Recognition of a Gossypium pectinesterase inhibitor domain by a nanobody

The target was a pectinesterase inhibitor domain-containing protein from Gossypium, the cotton genus. Its site was largely helical, with a short stretch of loop, and combined a nonpolar patch with several charged side chains. All structures and binding effects described here were computed, not measured.

Target sequence: MASPIYNFHFPLALLAMAATAFIHPALSDGSTQQLIDKICRSVEEYAFCSNTFNQNIKGSSANITALTQITVEQALNNATNTHSFIVGLLCNTTDPAEKNALTTCENAYRLVTSNFNEATMHFFEGDYGSMLDSERRSPRAQESCITIFSTPPTPPNPVADRNRQMRILIAMAVVTGMELTSKLS

Starting nanobody, numbered sequentially along the chain: EVQLVESGGGLVQPGGSLRLSCAASGFEFNFHHMAWYRQAPGKGRELVAGIAYDGDIDYADSVKGRFTISRDNAKNTLYLQMNSLRPEDTAVYYCAAWSVGRGRWTTDADYWGQGTLVTVSS

Here is the predicted structure of the unmutated complex.
């Protein structure tokens, strides 16, 4: 075979800048995995957390700053997408209980989206204290959307899985931000 | 292995004081909400006091003004200072922990301690 003709076979000198095709083919390095482990053991679903980091790491390693960037971007993307989803549902909702629950969730996700937009801005400014402050408001901001579906008259919950993912992403951002700010202390 | 180990319980006269401690290990203490629950004989567990990862504090109405919750993140330890103890405070006191994203003070905490008995009687 075998296939000595590989699509991405490079001379070793050219791979010096690409760095890791040979040295680190499948996994991020041990120091990156230790950070991921520390963070993801502190959140509700280890596998969701670990997959989110590993799917978004560029290259073979990430420091705490790079992991923090992943968390704020993933949380903002998820919140924005879910907010848009809820707005779309509201256009076609007439049942009063369902409309009340979705309106509650629209307000909650507007606040979560705003908090993560602020956190993202503070992250790029290097103001990690303010970034963390914005992130820490988000569990409370989301709470009304979580609880409205278990409050009588208990309407159907079209955002249950989205709420679960958002809750985990918020926790990831807060825990990662706390880790970043403690290391910079 | 996660452990929450309560201590400081005992027998005390009405009007007396006790200080409970909960030593935590096996998880990132500073990334968790922490609380004290209690369970009197024949009753369900009830929240006594909670302190969030960010320092926000909640007390049950029955203990407000008498009990003080605190945490020391450097020592991975949760505390409950109980003053002006009453016979109705008699219960097993439990330490509990929730990860940041979970609802606060729910009975489905991520971790529970084994409990420490507080008895208040003449």
């Amino acid at each position: 075979m075998a296939s000595p003709i590989y699509n991405f076979h490079f001379p070793l000198a050219l791979l010096a800048m690409a760095a890791t095709a040979f040295i680190h083919p499948a996994l991020s390095d041990g120091s990156t995995q230790q950070l991921i482990d520390k963070i993801c053991r502190s959140v509700e679903e280890y596998a969701f957390c670990s997959n989110t980091f590993n799917q978004n790491i560029k290259g073979s390693s990430a420091n705490i700053t790079a992991l923090t960037q992943i968390t704020v971007e993933q949380a903002l993307n998820n919140a924005t997408n879910t907010h848009s989803f809820i707005v779309g549902l509201l256009c076609n909702t007439t049942d009063p209980a369902e409309k009340n629950a979705l309106t509650t969730c629209e307000n909650a996700y507007r606040l979560v989206t705003s908090n993560f937009n602020e956190a993202t801005m503070h992250f790029f400014e290097g103001d990690y204290g303010s970034m963390l402050d914005s992130e820490r408001r988000s569990p409370r901001a989301q709470e009304s959307c979580i609880t409205i579906f278990s409050t009588p008259p208990t309407p159907p919950n079209p955002v249950a899985d989205r709420n679960r993912q958002m809750r985990i992403l918020i926790a990831m951002a807060v825990v990662t931000g706390m880790e970043l700010t403690s290391k910079l202390s | 292995e996660v452990q929450l180990v309560e201590s400081g319980g005992g027998l005390v006269q009405p009007g007396g004081s006790l200080r409970l401690s909960c030593a935590a290990s096996g998880f990132e203490f500073n990334f968790h909400h922490m609380a004290w629950y209690r369970q009197a004989p024949g009753k369900g567990r009830e929240l006594v006091a909670g302190i969030a990862y960010d320092g926000d504090i909640d007390y049950a109405d029955s203990v407000k003004g008498r009990f003080t919750i605190s945490r020391d993140n450097a020592k991975n330890t949760l505390y409950l200072q109980m003053n002006s103890l009453r016979p109705e405070d008699t219960a097993v006191y439990y330490c509990a922990a929730w990860s940041v994203g979970r609802g606060r003070w729910t009975t489905d905490a991520d971790y529970w301690g084994q409990g420490t008995l507080v008895t208040v009687s003449s």

In the starting model, the nanobody's first binding loop, CDR1, placed Glu28 against target Lys38, His32 against target Ser42, and Phe31 across target Ser42, Val175 and Met178. From CDR2, Tyr53 lay on target Arg136, Val174 and Met178, while Asp56 formed a salt bridge with target Arg140. From CDR3, Ser99 met target Val43, Val100 rested on target Ala171 and Val174, and Arg104 sat near the like charge of target Arg140.

The first mutant carried S99Y, and there was reason to expect weaker binding than in the starting design. The small serine had fitted against Val43 in the target's loop, whereas with tyrosine the nanobody could not be placed reliably. No new contacts were therefore available to explain the loss.

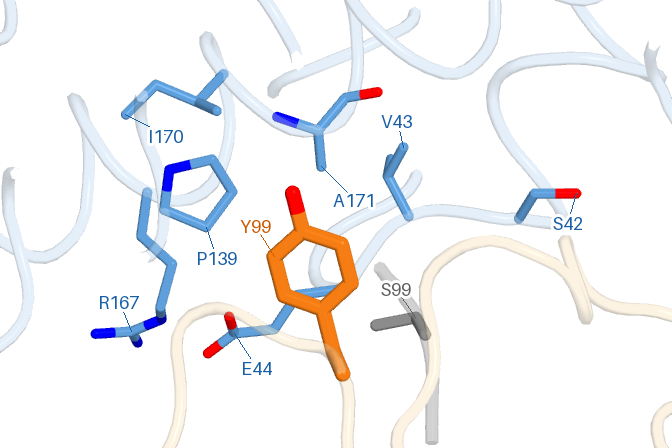
S99Y near target Ser42, Val43 and Glu44, with the old side chain gray, the new one orange and target residues blue. Each close-up shows one of several predicted models, with close polar atoms joined by dashes; some don't hold up in repeat predictions, and the text doesn't count them.

Predicted affinity after E28D was reduced. Aspartate kept the charge of the binder's glutamate but was one methylene shorter, so it may have reached target Lys38 less easily. The modelled complex was too uncertain to confirm this.

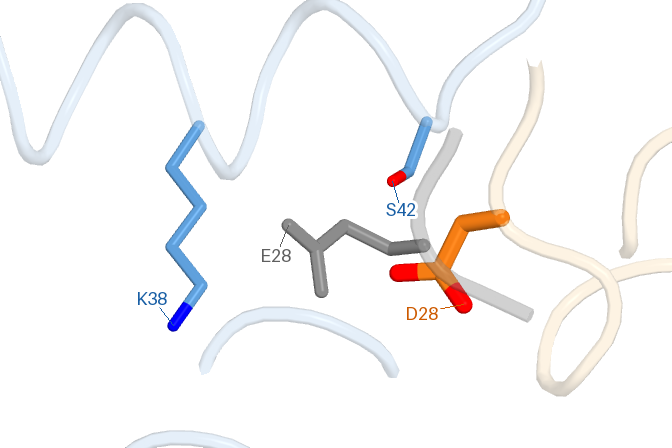
E28D beside target Lys38 and Ser42.

Between the starting design and the Y53E mutant, neither was predicted to be clearly the better binder. The tyrosine's packing against target Arg136, Val174 and Met178 gave way to a salt bridge with Arg136, and binder Arg102 came near the like charge of target Arg167. The new ion pair seemed roughly to offset these costs, and the substitution was not kept.

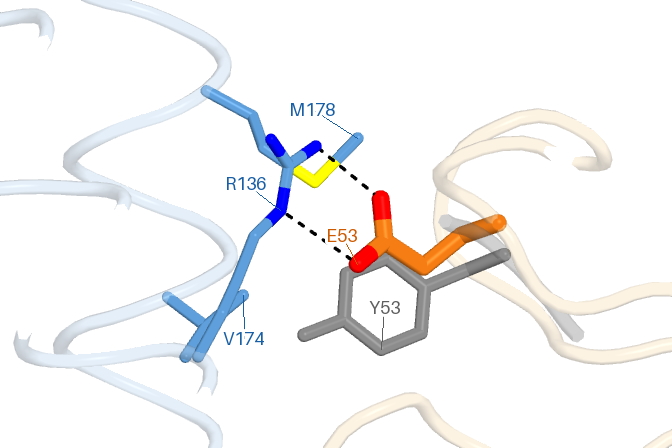
Y53E with target Arg136, Val174 and Met178.

Together, F31W and G101Y were expected to weaken binding. Binder Phe31 had covered target Val175 and Met178, and Gly101 in CDR3 had only grazed target Arg167 and Ala171. Both substitutions added bulk, and no dependable arrangement emerged. Crowding at either position was plausible, but their effects could not be separated.

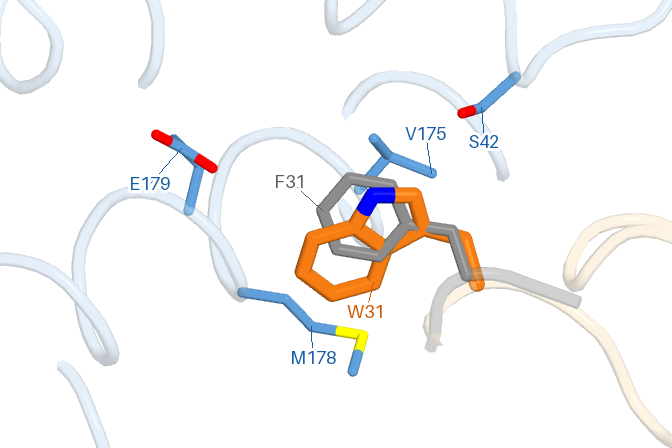
F31W among target Ser42, Val175, Met178 and Glu179.

After D56Y, computed affinity fell. A neutral ring could not reproduce the salt bridge between the binder's aspartate and target Arg140. Loss of that pairing was the likeliest cause, although the mutant's own contacts remained unresolved.

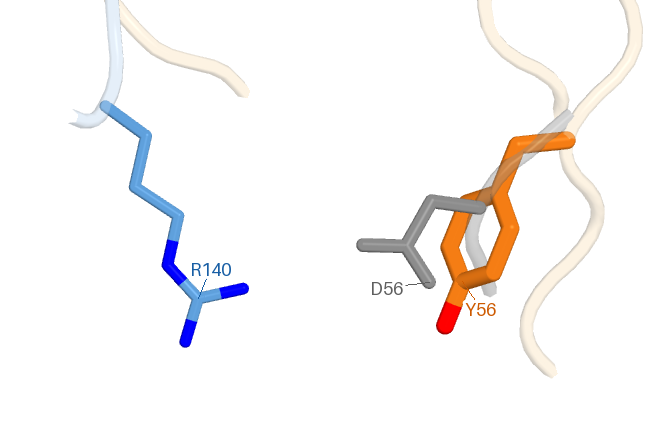
D56Y beside target Arg140.

Of the starting design and the S99L mutant, the better predicted binder was the starting design. Leucine might have seemed a natural partner for target Val43, which the serine had touched, yet it yielded no convincing complex. A nonpolar match alone was apparently insufficient.

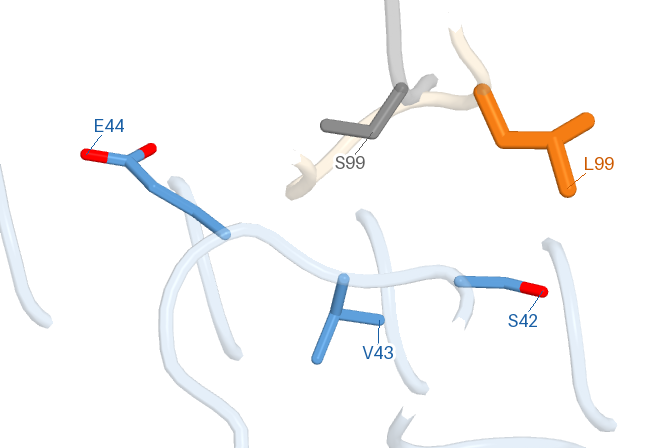
S99L near target Ser42, Val43 and Glu44.

There was reason to expect that Y53R weakened binding. It put a positive charge where the binder's tyrosine had lain against target Arg136, and the nanobody's position became uncertain. Since glutamate had been tolerated here, charge repulsion was a better explanation than loss of the ring alone.

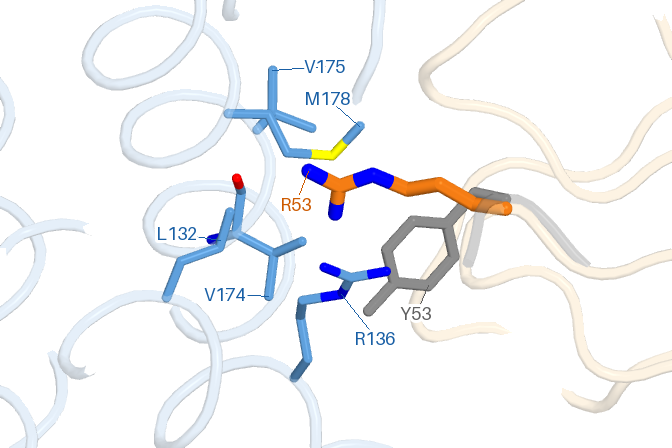
Y53R laid onto the earlier design's pose, with target Arg136, Val174 and Met178.

Modelled affinity after the paired substitutions N30F and F31V was lower. Binder Asn30 had only brushed target Met178, while Phe31 had spanned target Ser42, Val175 and Met178. The pair in effect moved the aromatic ring back one position and left a short branch in its place. That may have uncovered the nonpolar patch, but there was no trustworthy structure to show it.

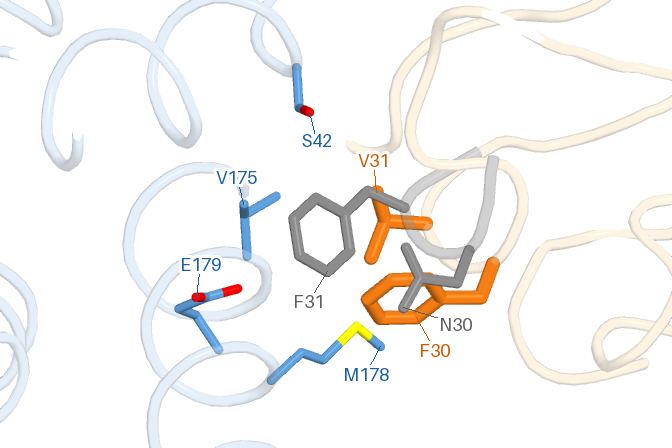
N30F and F31V with target Ser42, Val175, Met178 and Glu179.

Compared with the N30L mutant, the starting design was again predicted to bind better. Leucine offered a nonpolar neighbour to target Met178 in place of the asparagine's glancing touch, but no settled binding mode followed. The contacts did not explain why.

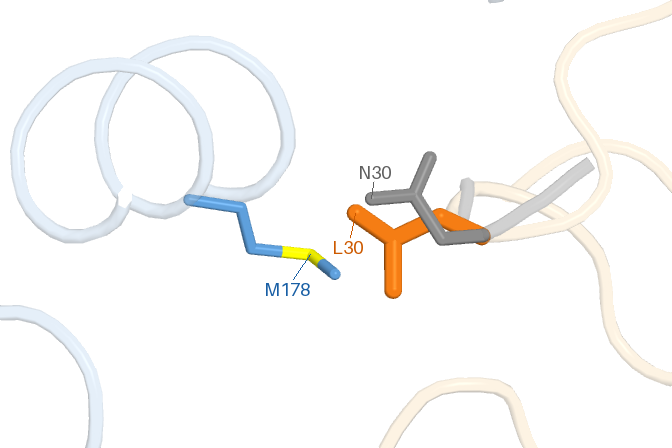
N30L beside target Met178.

The S99F substitution was expected to make binding weaker. Like tyrosine and leucine, phenylalanine replaced the serine next to target Val43 and left the complex poorly defined. In the starting design, larger side chains here had fared badly with or without a hydroxyl group.

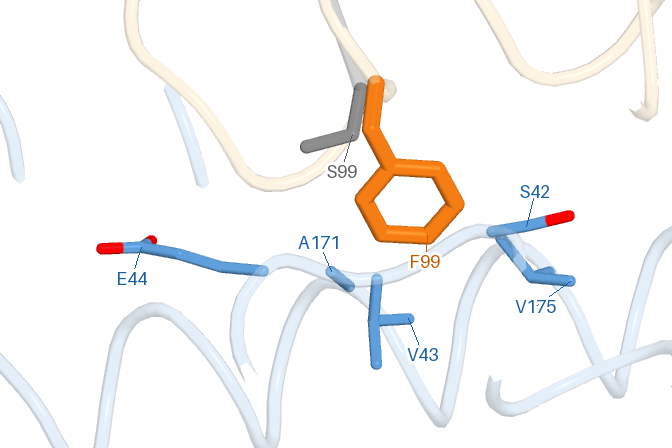
S99F laid onto the earlier design's pose, near target Ser42, Val43 and Glu44.

With E28D and S99Y combined, predicted affinity was reduced. The binder's partners for target Lys38 and Val43 were altered at once, and the mutant had no reliable placement. Neither substitution rescued the other, and the starting sequence remained the best design so far.

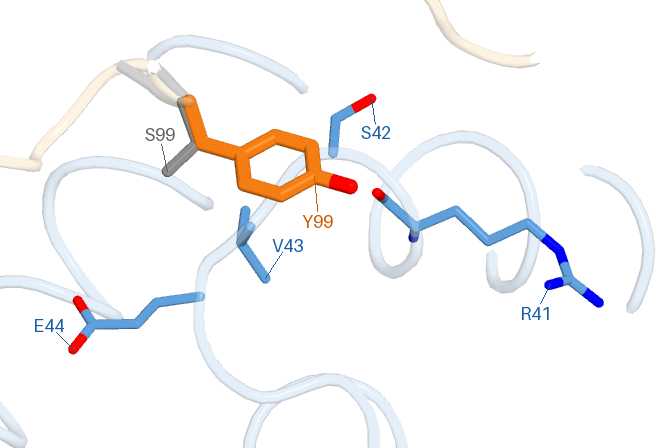
S99Y in the double mutant, laid onto the earlier design's pose, with target Arg41, Ser42, Val43 and Glu44.

Of the starting design and a mutant carrying N30R and V100I, the mutant was the better predicted binder. Where the asparagine had hardly reached target Met178, binder Arg30 formed a salt bridge with target Glu179, despite lying near the positive target Lys38. Binder Ile100 only skimmed target Val174, Val175 and Met178, whereas the valine had sat firmly on Ala171 and Val174. The salt bridge was a plausible contributor, but neither substitution was tested alone. Both were carried forward.

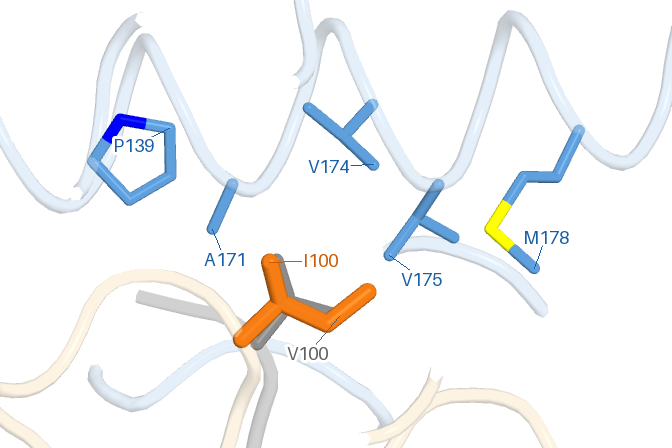
V100I among target Ala171, Val174, Val175 and Met178.

There was reason to expect that G103V, added to that design, made binding much stronger. This CDR3 glycine had made no lasting contact, but valine settled against target Glu143, Ile146 and Thr147. Its compact nonpolar branch probably buried more of the helix surface, and it may also have restrained a flexible loop. The mutant became the best design so far.

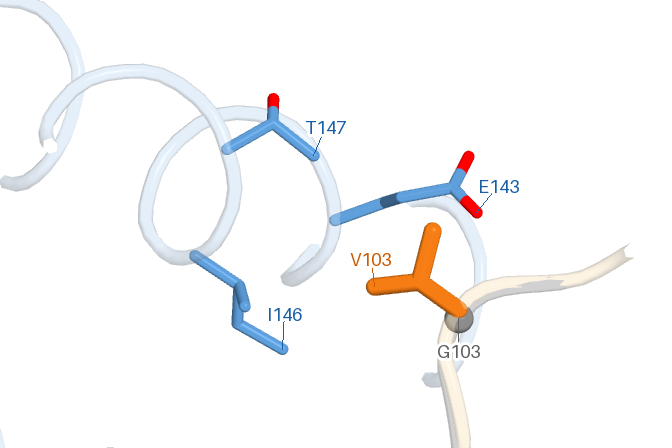
G103V with target Glu143, Ile146 and Thr147.

When S99Y was made in this new background, predicted affinity improved. Serine had touched target Val43, while tyrosine extended across Ser42, Val43 and Glu44. Elsewhere, binder Tyr53 gained a hydrogen bond to the backbone of target Arg136, and binder Arg102 gained a salt bridge with target Glu44, though it also approached target Arg167. The same substitution had been unfavorable at the start, so its value depended on the intervening changes. Perhaps a better anchored CDR3 could now present the ring to the target's loop. Tyr99 was retained.

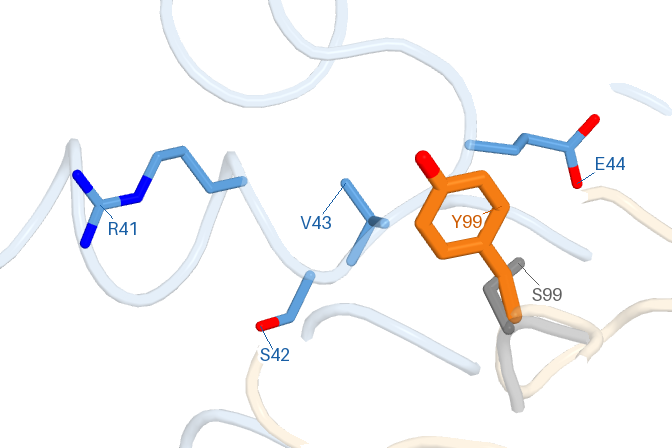
S99Y beside target Arg41, Ser42, Val43 and Glu44.

Between the best design so far and its F31P and R104K mutant, the former was predicted to bind far better. Proline removed the aromatic cover from target Val175 and Met178 and constrained the CDR1 backbone. Binder Arg104 by now lay against target Arg140 and paired with target Glu143, and lysine kept its charge without its flat guanidinium group. Either change could have mattered, and no credible complex was obtained.

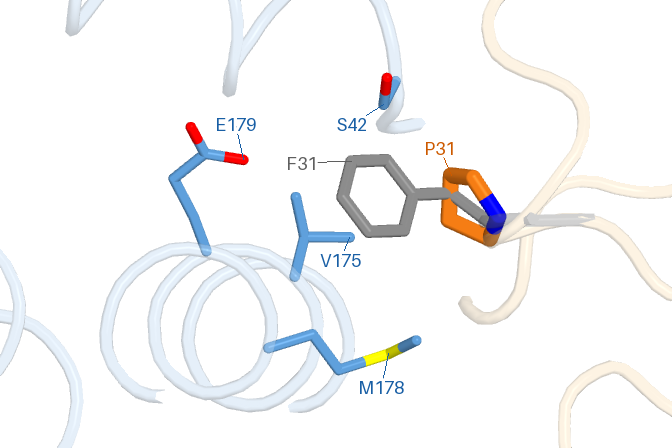
F31P laid onto the earlier design's pose, with target Ser42, Val175 and Met178.

The pair V103I and R104P was expected to weaken binding. Binder Ile103 touched target Pro139 and Glu143 but gave up the valine's hold on Ile146 and Thr147, while binder Pro104 kept neither of the arginine's contacts with target Arg140 and Glu143. Binder Tyr53 also lost its hydrogen bond, and binder Arg102 parted from target Glu44. These wider losses suggested that CDR3 had shifted, and the pair was not adopted.

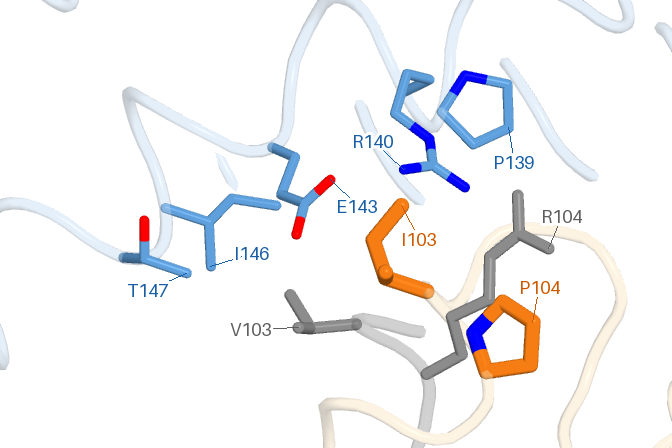
V103I and R104P with target Pro139, Arg140, Glu143, Ile146 and Thr147.

Computed affinity after R30G and Y53W was greatly reduced. Glycine could not maintain the salt bridge to target Glu179. Tryptophan was bulkier than the tyrosine that had fitted against target Arg136, Val174 and Met178, and it lacked the hydroxyl group. With the mutant's orientation in doubt, the loss could not be assigned to either change.

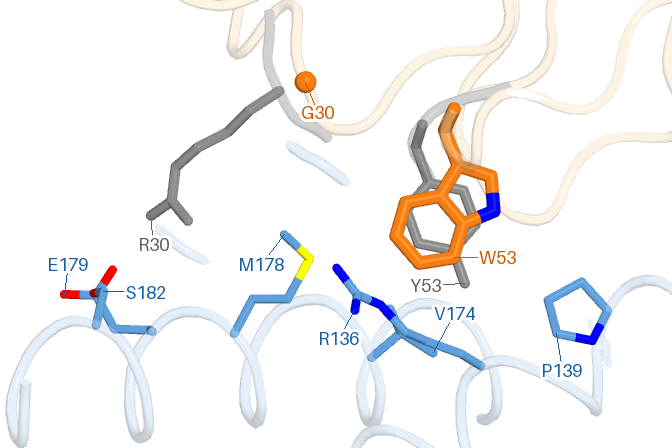
R30G and Y53W with target Arg136, Val174, Met178 and Glu179.

Of the best design so far and a mutant with E28H and R102D, the better predicted binder by a wide margin was the existing design. Binder Glu28 had by then only a light touch on target Lys38 and Ser42, whereas binder Arg102 was paired with target Glu44. Reversing the latter charge may have created repulsion that nearby target Arg167 could not offset. The complex was ill defined, however, and the histidine may also have contributed.

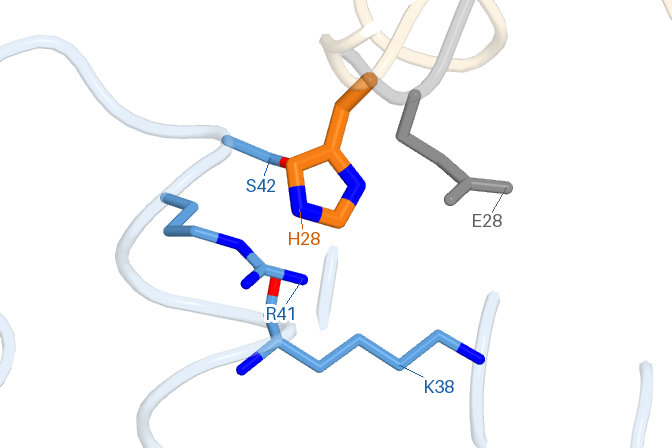
E28H laid onto the earlier design's pose, near target Lys38, Arg41 and Ser42.

The best design overall carried N30R, S99Y, V100I and G103V. It was predicted to bind far better than the starting nanobody, and its interface was modelled with confidence.

Final sequence: EVQLVESGGGLVQPGGSLRLSCAASGFEFRFHHMAWYRQAPGKGRELVAGIAYDGDIDYADSVKGRFTISRDNAKNTLYLQMNSLRPEDTAVYYCAAWYIGRVRWTTDADYWGQGTLVTVSS

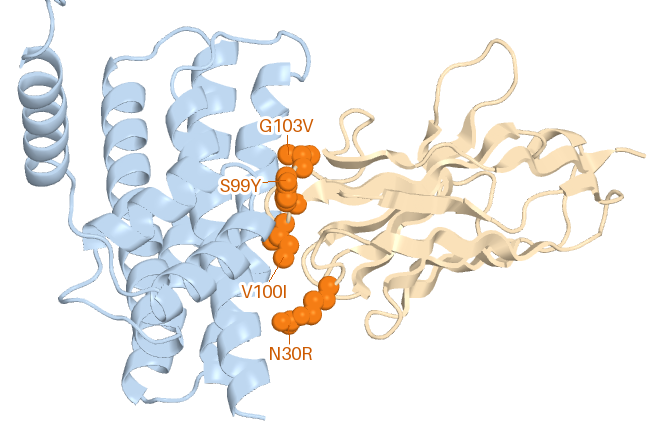
The whole final complex, with the target pale blue, the binder pale orange and the side chains that differ from the start as orange spheres.

The predictions favored a binder that covered the target's Val174, Val175 and Met178 patch with aromatic and aliphatic side chains, here Phe31, Tyr53 and Ile100. The clearest single gain came from a compact nonpolar residue, valine, at binder position 103, facing target Ile146 and Thr147. Tyrosine at binder position 99 suited the target's loop, but only once the other three substitutions were present. Around this packing, the favored design paired binder Arg30, Asp56, Arg102 and Arg104 with target Glu179, Arg140, Glu44 and Glu143, respectively. Nearby like charges appeared tolerable where an arginine also had an acidic partner.

The predictions disfavored aspartate at binder position 28, leucine at 30, arginine at 53 and replacement of the acid at 56 by tyrosine. Less certainly, because these changes came in pairs, they also argued against replacing binder Phe31, reversing the charge at 102, or putting proline into the contacting loops.